Designing a minibinder for LptC

The target is the LPS export ABC transporter periplasmic protein LptC, from unclassified Candidatus Rokubacteria.

Target sequence: MGVLVIRGYLAHESGDLAPSKADYRIKEVRLQEQQSARLQWRLVADQAEVFSREGKTVLRKVTITIEEPDRTWTVTGDEGDLHDATKDVEIRKNVVLTGSDGLRLETNTLRWQAKERRVWTNDPVTIFRDGAVIQGQGLEAWMADERTQVKGRLRATFAERPPGRSR

Starting binder: QFLLEIRDDDDDDDEEYTIVLERFDLSRIPAALMSFASGAADLIRRFIRNGGGTATDSSSNRTLEGSLERIRQ

Here is the predicted structure of the unmutated complex.
């Protein structure tokens, strides 16, 4: 089968290959939305490179904060992509999601598919909650589904407290 | 509070397991994430079009600050 394989290349007069030919660079990016002076969400990044022809913005050292009435969520990662047409978002490398309610999730890539309203990864995930640790080989969460699915072989250490009626 | 089923089984069974994490339900995040996703790219585009001044979305109080640097070519 024909496969496009990118072999390593050694010719580097390449500074002019301009592999990072972004059209614009924005340093010390702070992007936010407020409603009646109340923060709804914020994105902070060290750098955003905008590729206008590709409709894509590549972020560095990204922190996204989402404020809800009852909790705050924070996602961090070393890199991120914003896609103009689809509104898809991808966070990559050392991805950490934390909630003010005690959730912590670690993975290598976390993706938001806007059209399907789906958060997912195929990378290993580790989830920490209330002393429990859950490890899997993927994760999906759907907006219309009030459950988060962890995929693959699972390993979990969690709270033991059976529901119910103990004395 | 939640239901959790885990099968530790070496039976060549390749089934997925669903863990219900009611206290850590990620599905509640998507509403705020949708607002972020729908607005972020548009605001960046407008910021660039305005030459790097503070950009705002007229329909809401979305702002972008940063130091714009144009990369020729």
């Amino acid at each position: 089968m024909g496969v496009l394989v990118i072999r390593g290349y050694l010719a580097h007069e390449s500074g002019d290959l301009a592999p990072s030919k972004a059209d614009y660079r924005i340093k010390e990016v702070r992007l936010q939305e407020q409603q009646s002076a109340r923060l709804q969400w914020r994105l902070v990044a060290d750098q955003a490179e905008v590729f206008s022809r590709e409709g894509k913005t590549v972020l560095r050292k990204v922190t996204i904060t989402i404020e809800e009435p009852d909790r705050t969520w924070t996602v961090t990662g070393d890199e991120g992509d914003l896609h103009d047409a689809t509104k898809d978002v991808e966070i990559r490398k050392n991805v950490v999601l934390t909630g003010s309610d005690g959730l912590r999730l670690e993975t290598n890539t976390l993706r938001w598919q806007a059209k399907e309203r789906r958060v997912w990864t195929n990378d290993p995930v580790t989830i920490f909650r209330d002393g429990a640790v859950i490890q899997g080989q993927g994760l999906e969460a759907w907006m219309a589904d009030e459950r988060t699915q962890v995929k693959g072989r699972l390993r979990a250490t969690f709270a033991e407290r059976p529901p119910g009626r103990s004395r | 509070q939640f239901l959790l089923e885990i099968r530790d089984d070496d039976d060549d069974d390749d089934e997925e397991y669903t863990i219900v994490l009611e206290r850590f339900d990620l599905s509640r995040i998507p509403a705020a994430l949708m607002s972020f996703a729908s607005g972020a790219a548009d605001l960046i585009r407008r910021f660039i079009r305005n030459g790097g001044g503070t950009a705002t979305d007229s329909s809401s109080n979305r702002t972008l600050e940063g130091s714009l640097e144009r990369i020729r070519q």

Every structure and binding effect described here is computed rather than measured.

Q: What happens when the starting binder receives F24E, S27H, L64V and L68I?

A: Predicted affinity is about unchanged, so the start remains the baseline. Loop position 24 gives up its packing on target L103 and finds no steady partner. H27 and V64 keep their contacts with target E146 and L31 respectively, while I68 adds target I26 to Y24. Small gains and losses may cancel.

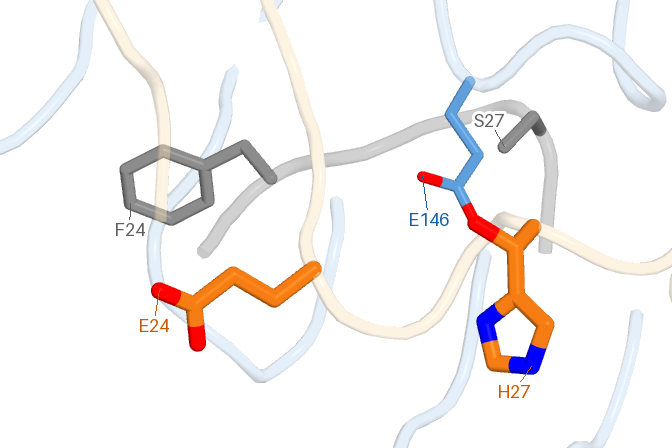
Binder S27H and F24E near target E146, with the old binder overlaid on the new pose, old side chains gray, new ones orange and target residues blue. Throughout, dashed lines are the polar contacts of just the one model drawn; a bond that most other predictions lack is treated as absent in the text.

Q: How does the binder fare with Y17W, G66S and R72K?

A: It is inferior by the score, and the baseline stays. Y17 lies against target L154 in the baseline, whereas G66 and R72 contribute little contact. The variant cannot be placed confidently on the target, so its contacts offer no explanation.

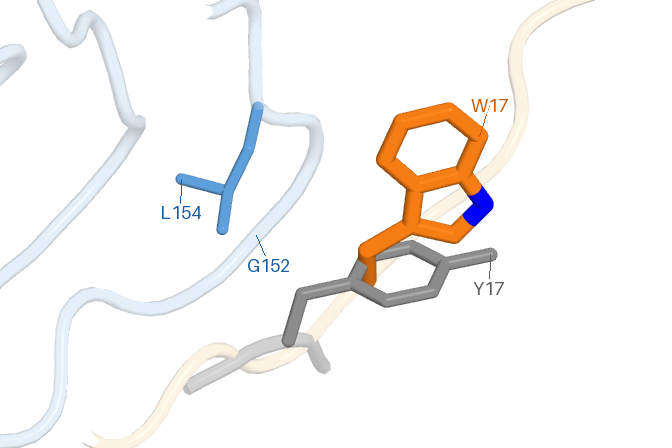
Binder Y17W with target G152 and L154.

Q: What does the loop replacement E15D do?

A: The predicted effect is roughly neutral, and it is not kept. E15 has no steady partner, and D15 only grazes target R153. Shortening a peripheral acid seems to matter little, even though binder L4 loses target F158.

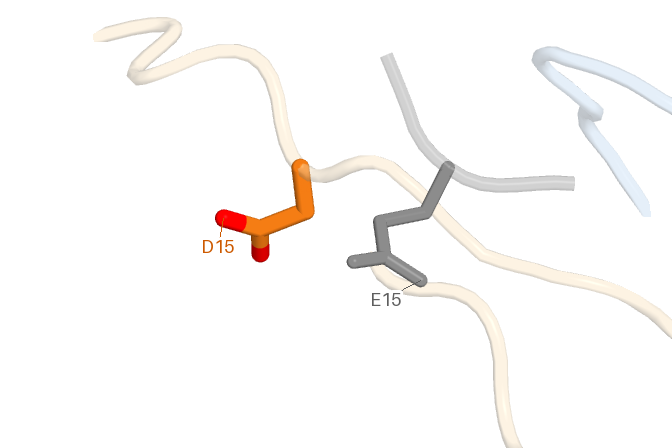
Binder E15D, with the old binder overlaid on the new pose and no target residue close enough to draw.

Q: What comes of R23G, P30A, A32V and S35R?

A: Predicted affinity increases, and all four enter the baseline. The backbone of loop residue G23 hydrogen-bonds to target R129, which the arginine only brushed. In the helix, A30 keeps proline's contacts with target W112 and M143, and V32 reaches target W41 as well as I66. R35 loses serine's hydrogen bond to target E33. Fuller hydrophobic packing and the removal of a positive charge near R129 could both help, but neither is tested separately.

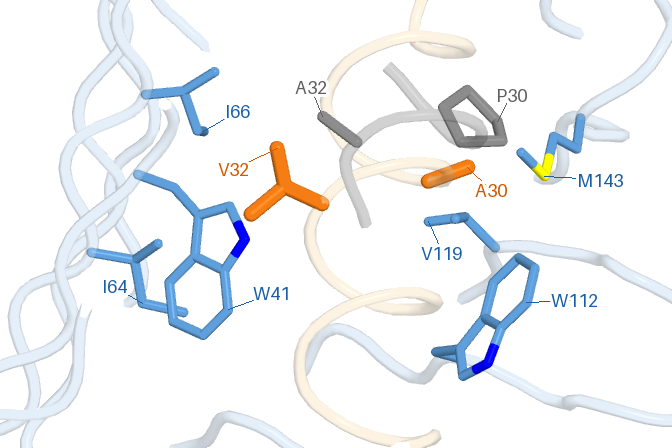
Binder P30A and A32V among target W41, I64, I66, W112, V119 and M143.

Q: What about L64V on its own?

A: The predicted effect is negative, so leucine stays. Both side chains pack from a binder strand onto target L31, leaving the drop without a clear explanation. In the first round, the accompanying replacements or the different baseline may have masked a cost.

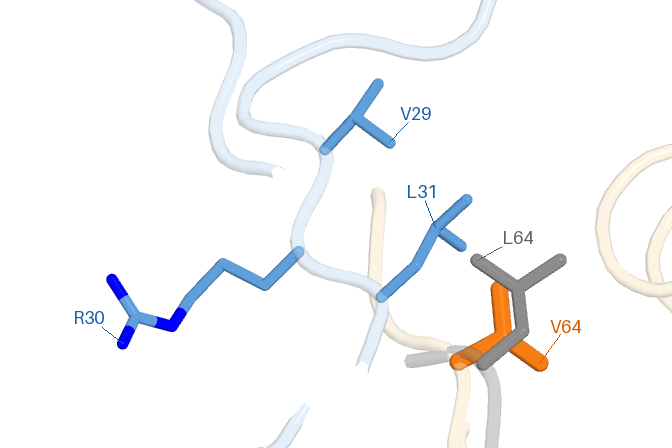
Binder L64V beside target V29, R30 and L31.

Q: How do F2Q, I48M and T63Y compare with the baseline?

A: The combination is inferior by the score and is dropped. Q2 loses phenylalanine's packing on target R129 and I134. M48 still meets target Y24 and V50, and Y63 adds packing and a hydrogen bond to target Q32. The lost hydrophobic contact at position 2 is a plausible cause.

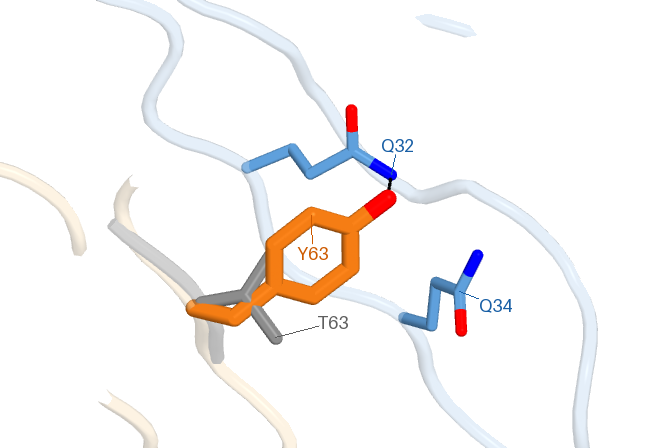
Binder T63Y with target Q32 and Q34.

Q: What follows from the strand replacement N61G?

A: Predicted affinity increases, and G61 joins the baseline. Either residue makes a backbone hydrogen bond with target Q34, so this pairing needs no side chain. Binder E69 also gains contact with target K27. Glycine may let the strand settle more easily, though the contacts do not establish that.

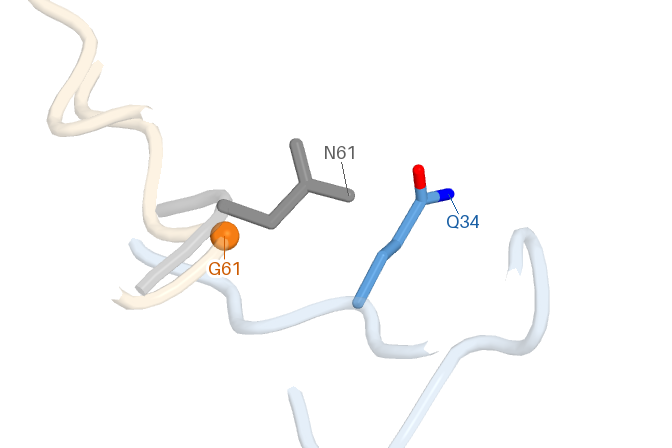
Binder N61G beside target Q34.

Q: Where do V20A, I48M, L68I and I71V lead?

A: Predicted affinity decreases sharply, and the baseline is retained. A20 loses firm packing on target R147, and I68 leaves target Y24, while M48 keeps its partners. V71 loses both target R25 and the backbone hydrogen bond to target D23. Several supports loosen together, which probably matters more than L68I alone, since that replacement also appears in the neutral first round.

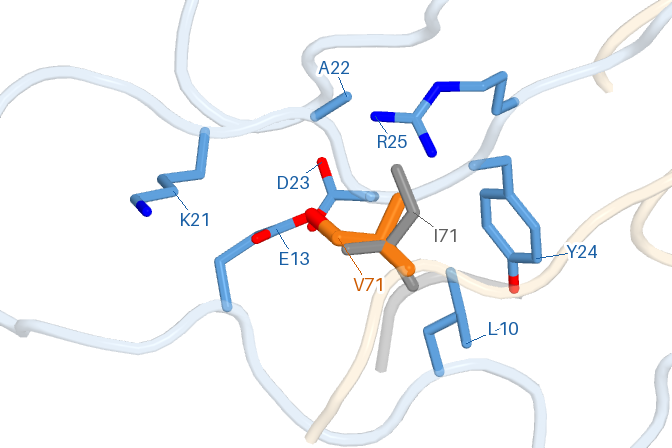
Binder I71V with target L10, E13, K21, A22, D23, Y24 and R25.

Q: What is the result of Q1A, R35Y, S60H and E65R?

A: The predicted effect is negative, and none is kept. Positions 1 and 60 have little contact before or after. Y35 trades the salt bridge that R35 now makes with target E33 for packing on target Q35 and W41. R65 keeps its backbone bond to target R30 but puts a positive charge beside that arginine. Either charge change could hurt, as could binder G61 losing its bond to target Q34.

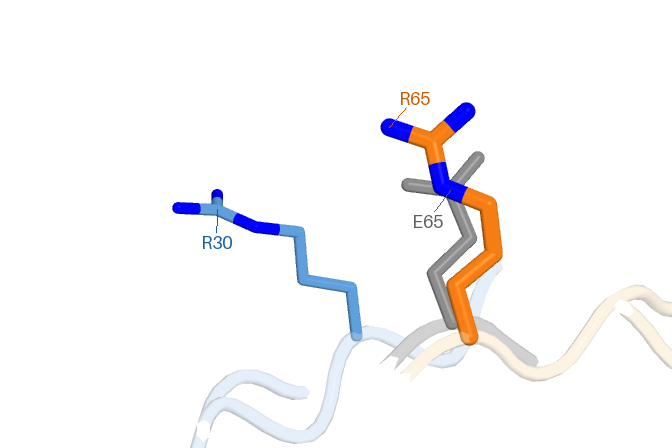
Binder E65R beside target R30.

Q: What does R28L do in the helix?

A: The variant is level by the score, so R28 stays. Arginine forms a salt bridge with target E68 but sits near the positive target R71. Leucine gives up both interactions and packs on target L39, I66 and E68, apparently an even exchange.

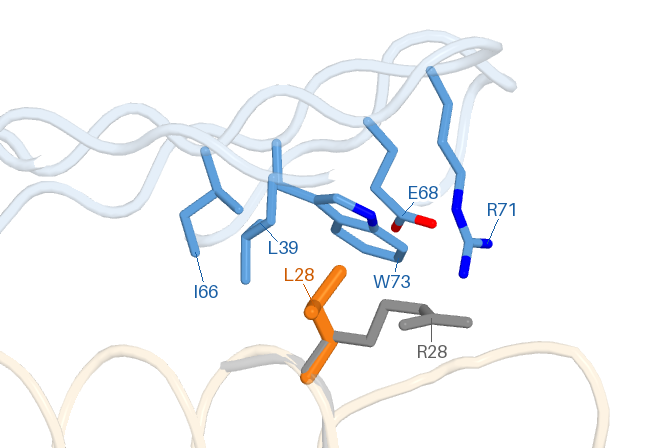
Binder R28L among target L39, I66, E68, R71 and W73.

Q: How does F24D turn out?

A: It is superior by the score and becomes the baseline. F24 occupies a hydrophobic patch including target L97, L103, L105 and I127. D24 instead forms a salt bridge with target R71, despite lying near the acidic target E146. Binder G23 gains a backbone bond with that glutamate, and binder D25 hydrogen-bonds to target W73. The benefit may come from this rearranged loop rather than charge alone, since E24 finds no steady partner in the first round.

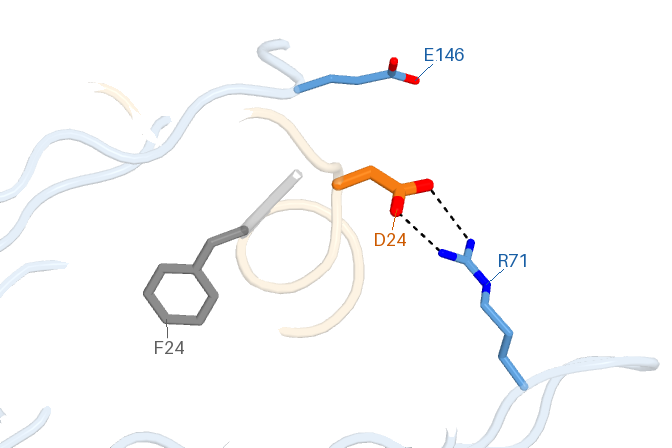
Binder F24D with target R71 and E146, the old binder overlaid on the new pose.

Q: What happens with Y17R, I19L and D25S?

A: Predicted affinity decreases steeply, leaving the baseline in place. R17 still touches target L154 but loses the backbone bond to target G152. L19 retains its backbone bond to target V150 and adds packing on target I134. S25 loses the hydrogen bond to target W73 and contact with target L103. The losses at 17 and 25 are the likelier causes.

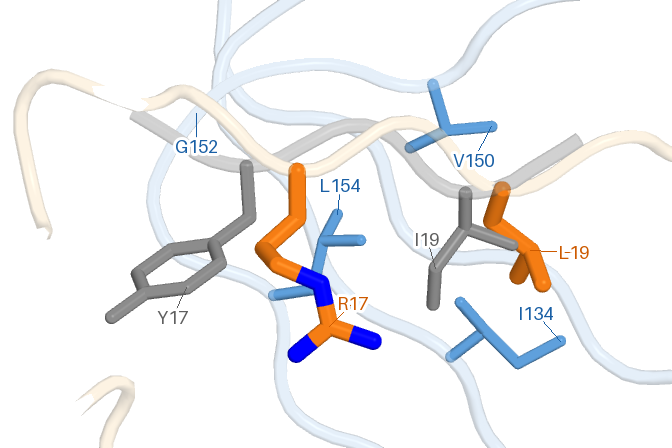
Binder I19L and Y17R with target I134, V150, G152 and L154.

Q: What do F2E, L26E, A30L and R35Y bring?

A: The predicted effect is strongly negative, and the set is discarded. E2 loses target I134. E26 leaves target L97 and A141 for L103 and a salt bridge with R129. L30 moves from target W112 and M143 to L97, V119 and L139, while Y35 takes over the vacated pair and loses the bridge to target E33. The pose shifts, and backbone bonds to target T148 and V150 break. Added charge and bulk on the helix's hydrophobic face may force this move.

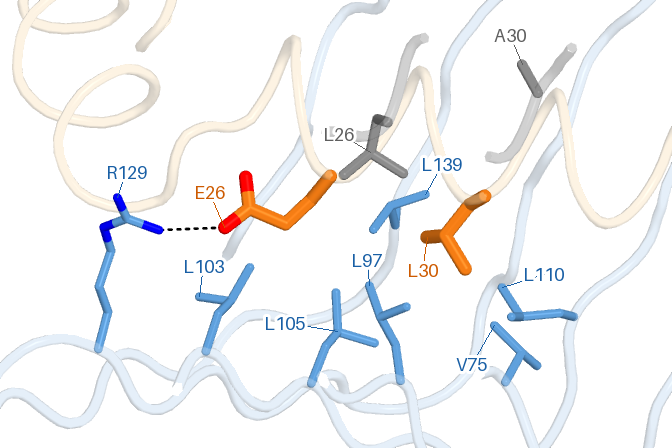
Binder L26E and A30L among target V75, L97, L103, L105, L110, R129 and L139, the old binder overlaid on the new pose.

Q: And the single replacement S27F?

A: It is far inferior by the score, so serine stays. S27 rests on target M143, whereas F27 lies against target E146, and binder G23 loses its backbone bond to that residue. The ring may disturb the rearranged loop. Histidine at 27 shows no net cost in the first round, but that is in a different combination, before the loop changes.

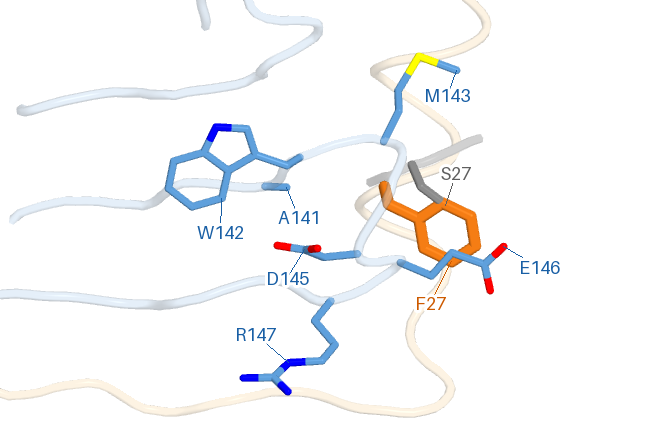
Binder S27F near target A141, W142, M143, D145, E146 and R147.

Q: How do I29F, R45N and E65K perform?

A: Predicted affinity decreases greatly, and none is carried forward. I29 fits among target I66, W73, V75 and L97. F29 reaches target L110 and V119 but leaves W73, to which binder D25 also loses its hydrogen bond. N45 turns a faint contact with target D84 into a hydrogen bond, and K65 keeps its backbone pairing with target R30. An oversized ring at 29 and another positive charge at 65 are both suspects.

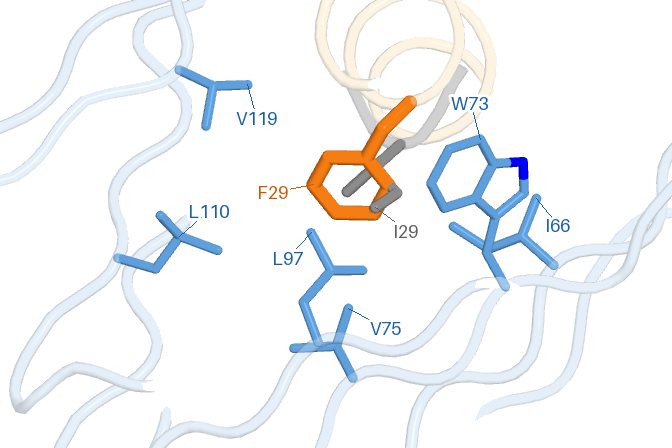
Binder I29F among target I66, W73, V75, L97, L110 and V119.

Q: What is the effect of I19L, F36I and I71L?

A: The predicted effect is positive, and all three join the baseline. L19 shifts its packing from target L154 to I134 and V150. I36 keeps target W41 and L43, exchanging L31, L82 and V89 for I64. L71 preserves isoleucine's contacts, including the backbone bond to target D23. Binder L26 and A30 both gain target V119, suggesting a better seated helix, though no one replacement can be credited. I19L's presence here suggests that it does not by itself explain the earlier drop alongside Y17R and D25S.

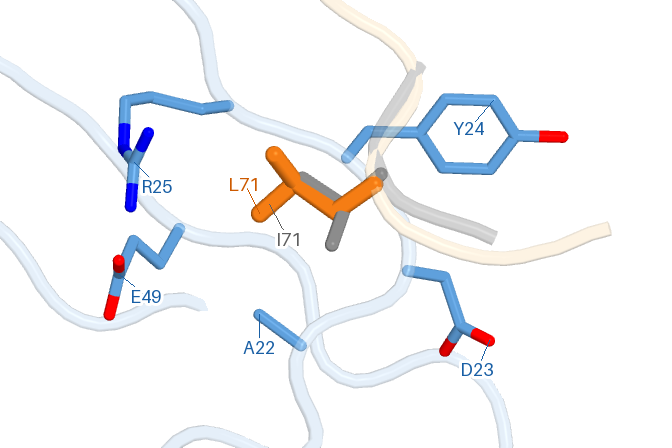
Binder I71L with target A22, D23, Y24, R25 and E49.

Q: What comes of L33N, A37Q, I48L and E69L?

A: This round is much inferior by the score, and the baseline holds. N33 puts a polar amide against target W112 in place of leucine. Q37 extends beyond target K87 to L82, V89 and the backbone of D88, while L48 keeps target Y24 and V50. L69 retains its backbone bond to target R25 but loses the salt bridge. Binder L26 and A30 also lose target V119, so poorer helix packing may compound the lost charge pair.

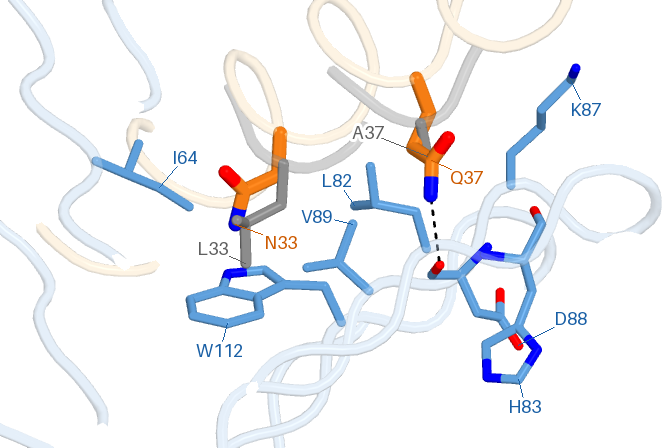
Binder A37Q and L33N among target I64, L82, H83, K87, D88, V89 and W112.

Q: Which design is best overall?

A: The baseline carrying I19L, R23G, F24D, P30A, A32V, S35R, F36I, N61G and I71L is far superior to the start by the score, with a confidently predicted interface.

Final binder: QFLLEIRDDDDDDDEEYTLVLEGDDLSRIAAVLMRIASGAADLIRRFIRNGGGTATDSSSGRTLEGSLERLRQ

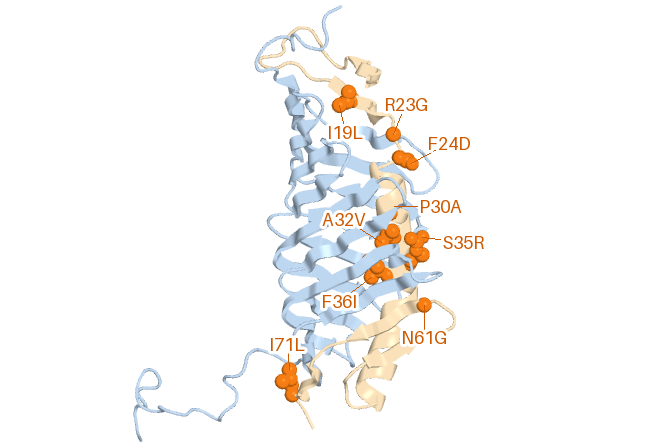
The final complex, with the target pale blue, the binder pale orange and side chains that differ from the start as orange spheres.

Q: What does this target want from a binder?

A: The predictions favor a hydrophobic helix face flanked by paired strands. Binder L26, I29, A30, V32, L33 and I36 supply small or medium aliphatic side chains to a target surface including W41, I66, W73, L97, W112 and V119. Farther along, binder I44 and I48 cover target V50.

On one side, binder L19 and L21 pair with the backbone of target V150 and T148, with F2 and Y17 packing nearby. On the other, binder residues from 61 to 72 follow the target strand from Q34 to D23, favoring glycine at 61 and leucine at 64. Polar contacts complete the fit: binder D24 with target R71, D25 with target W73, R35 with target E33, and E69 with target R25.

The predictions disfavor phenylalanine at binder position 27. With less certainty, because these changes come in groups, they also argue against polar residues at 2, 26 and 33, extra bulk at 29 and 30, positive charge at 65, and replacements that loosen the backbone pairing.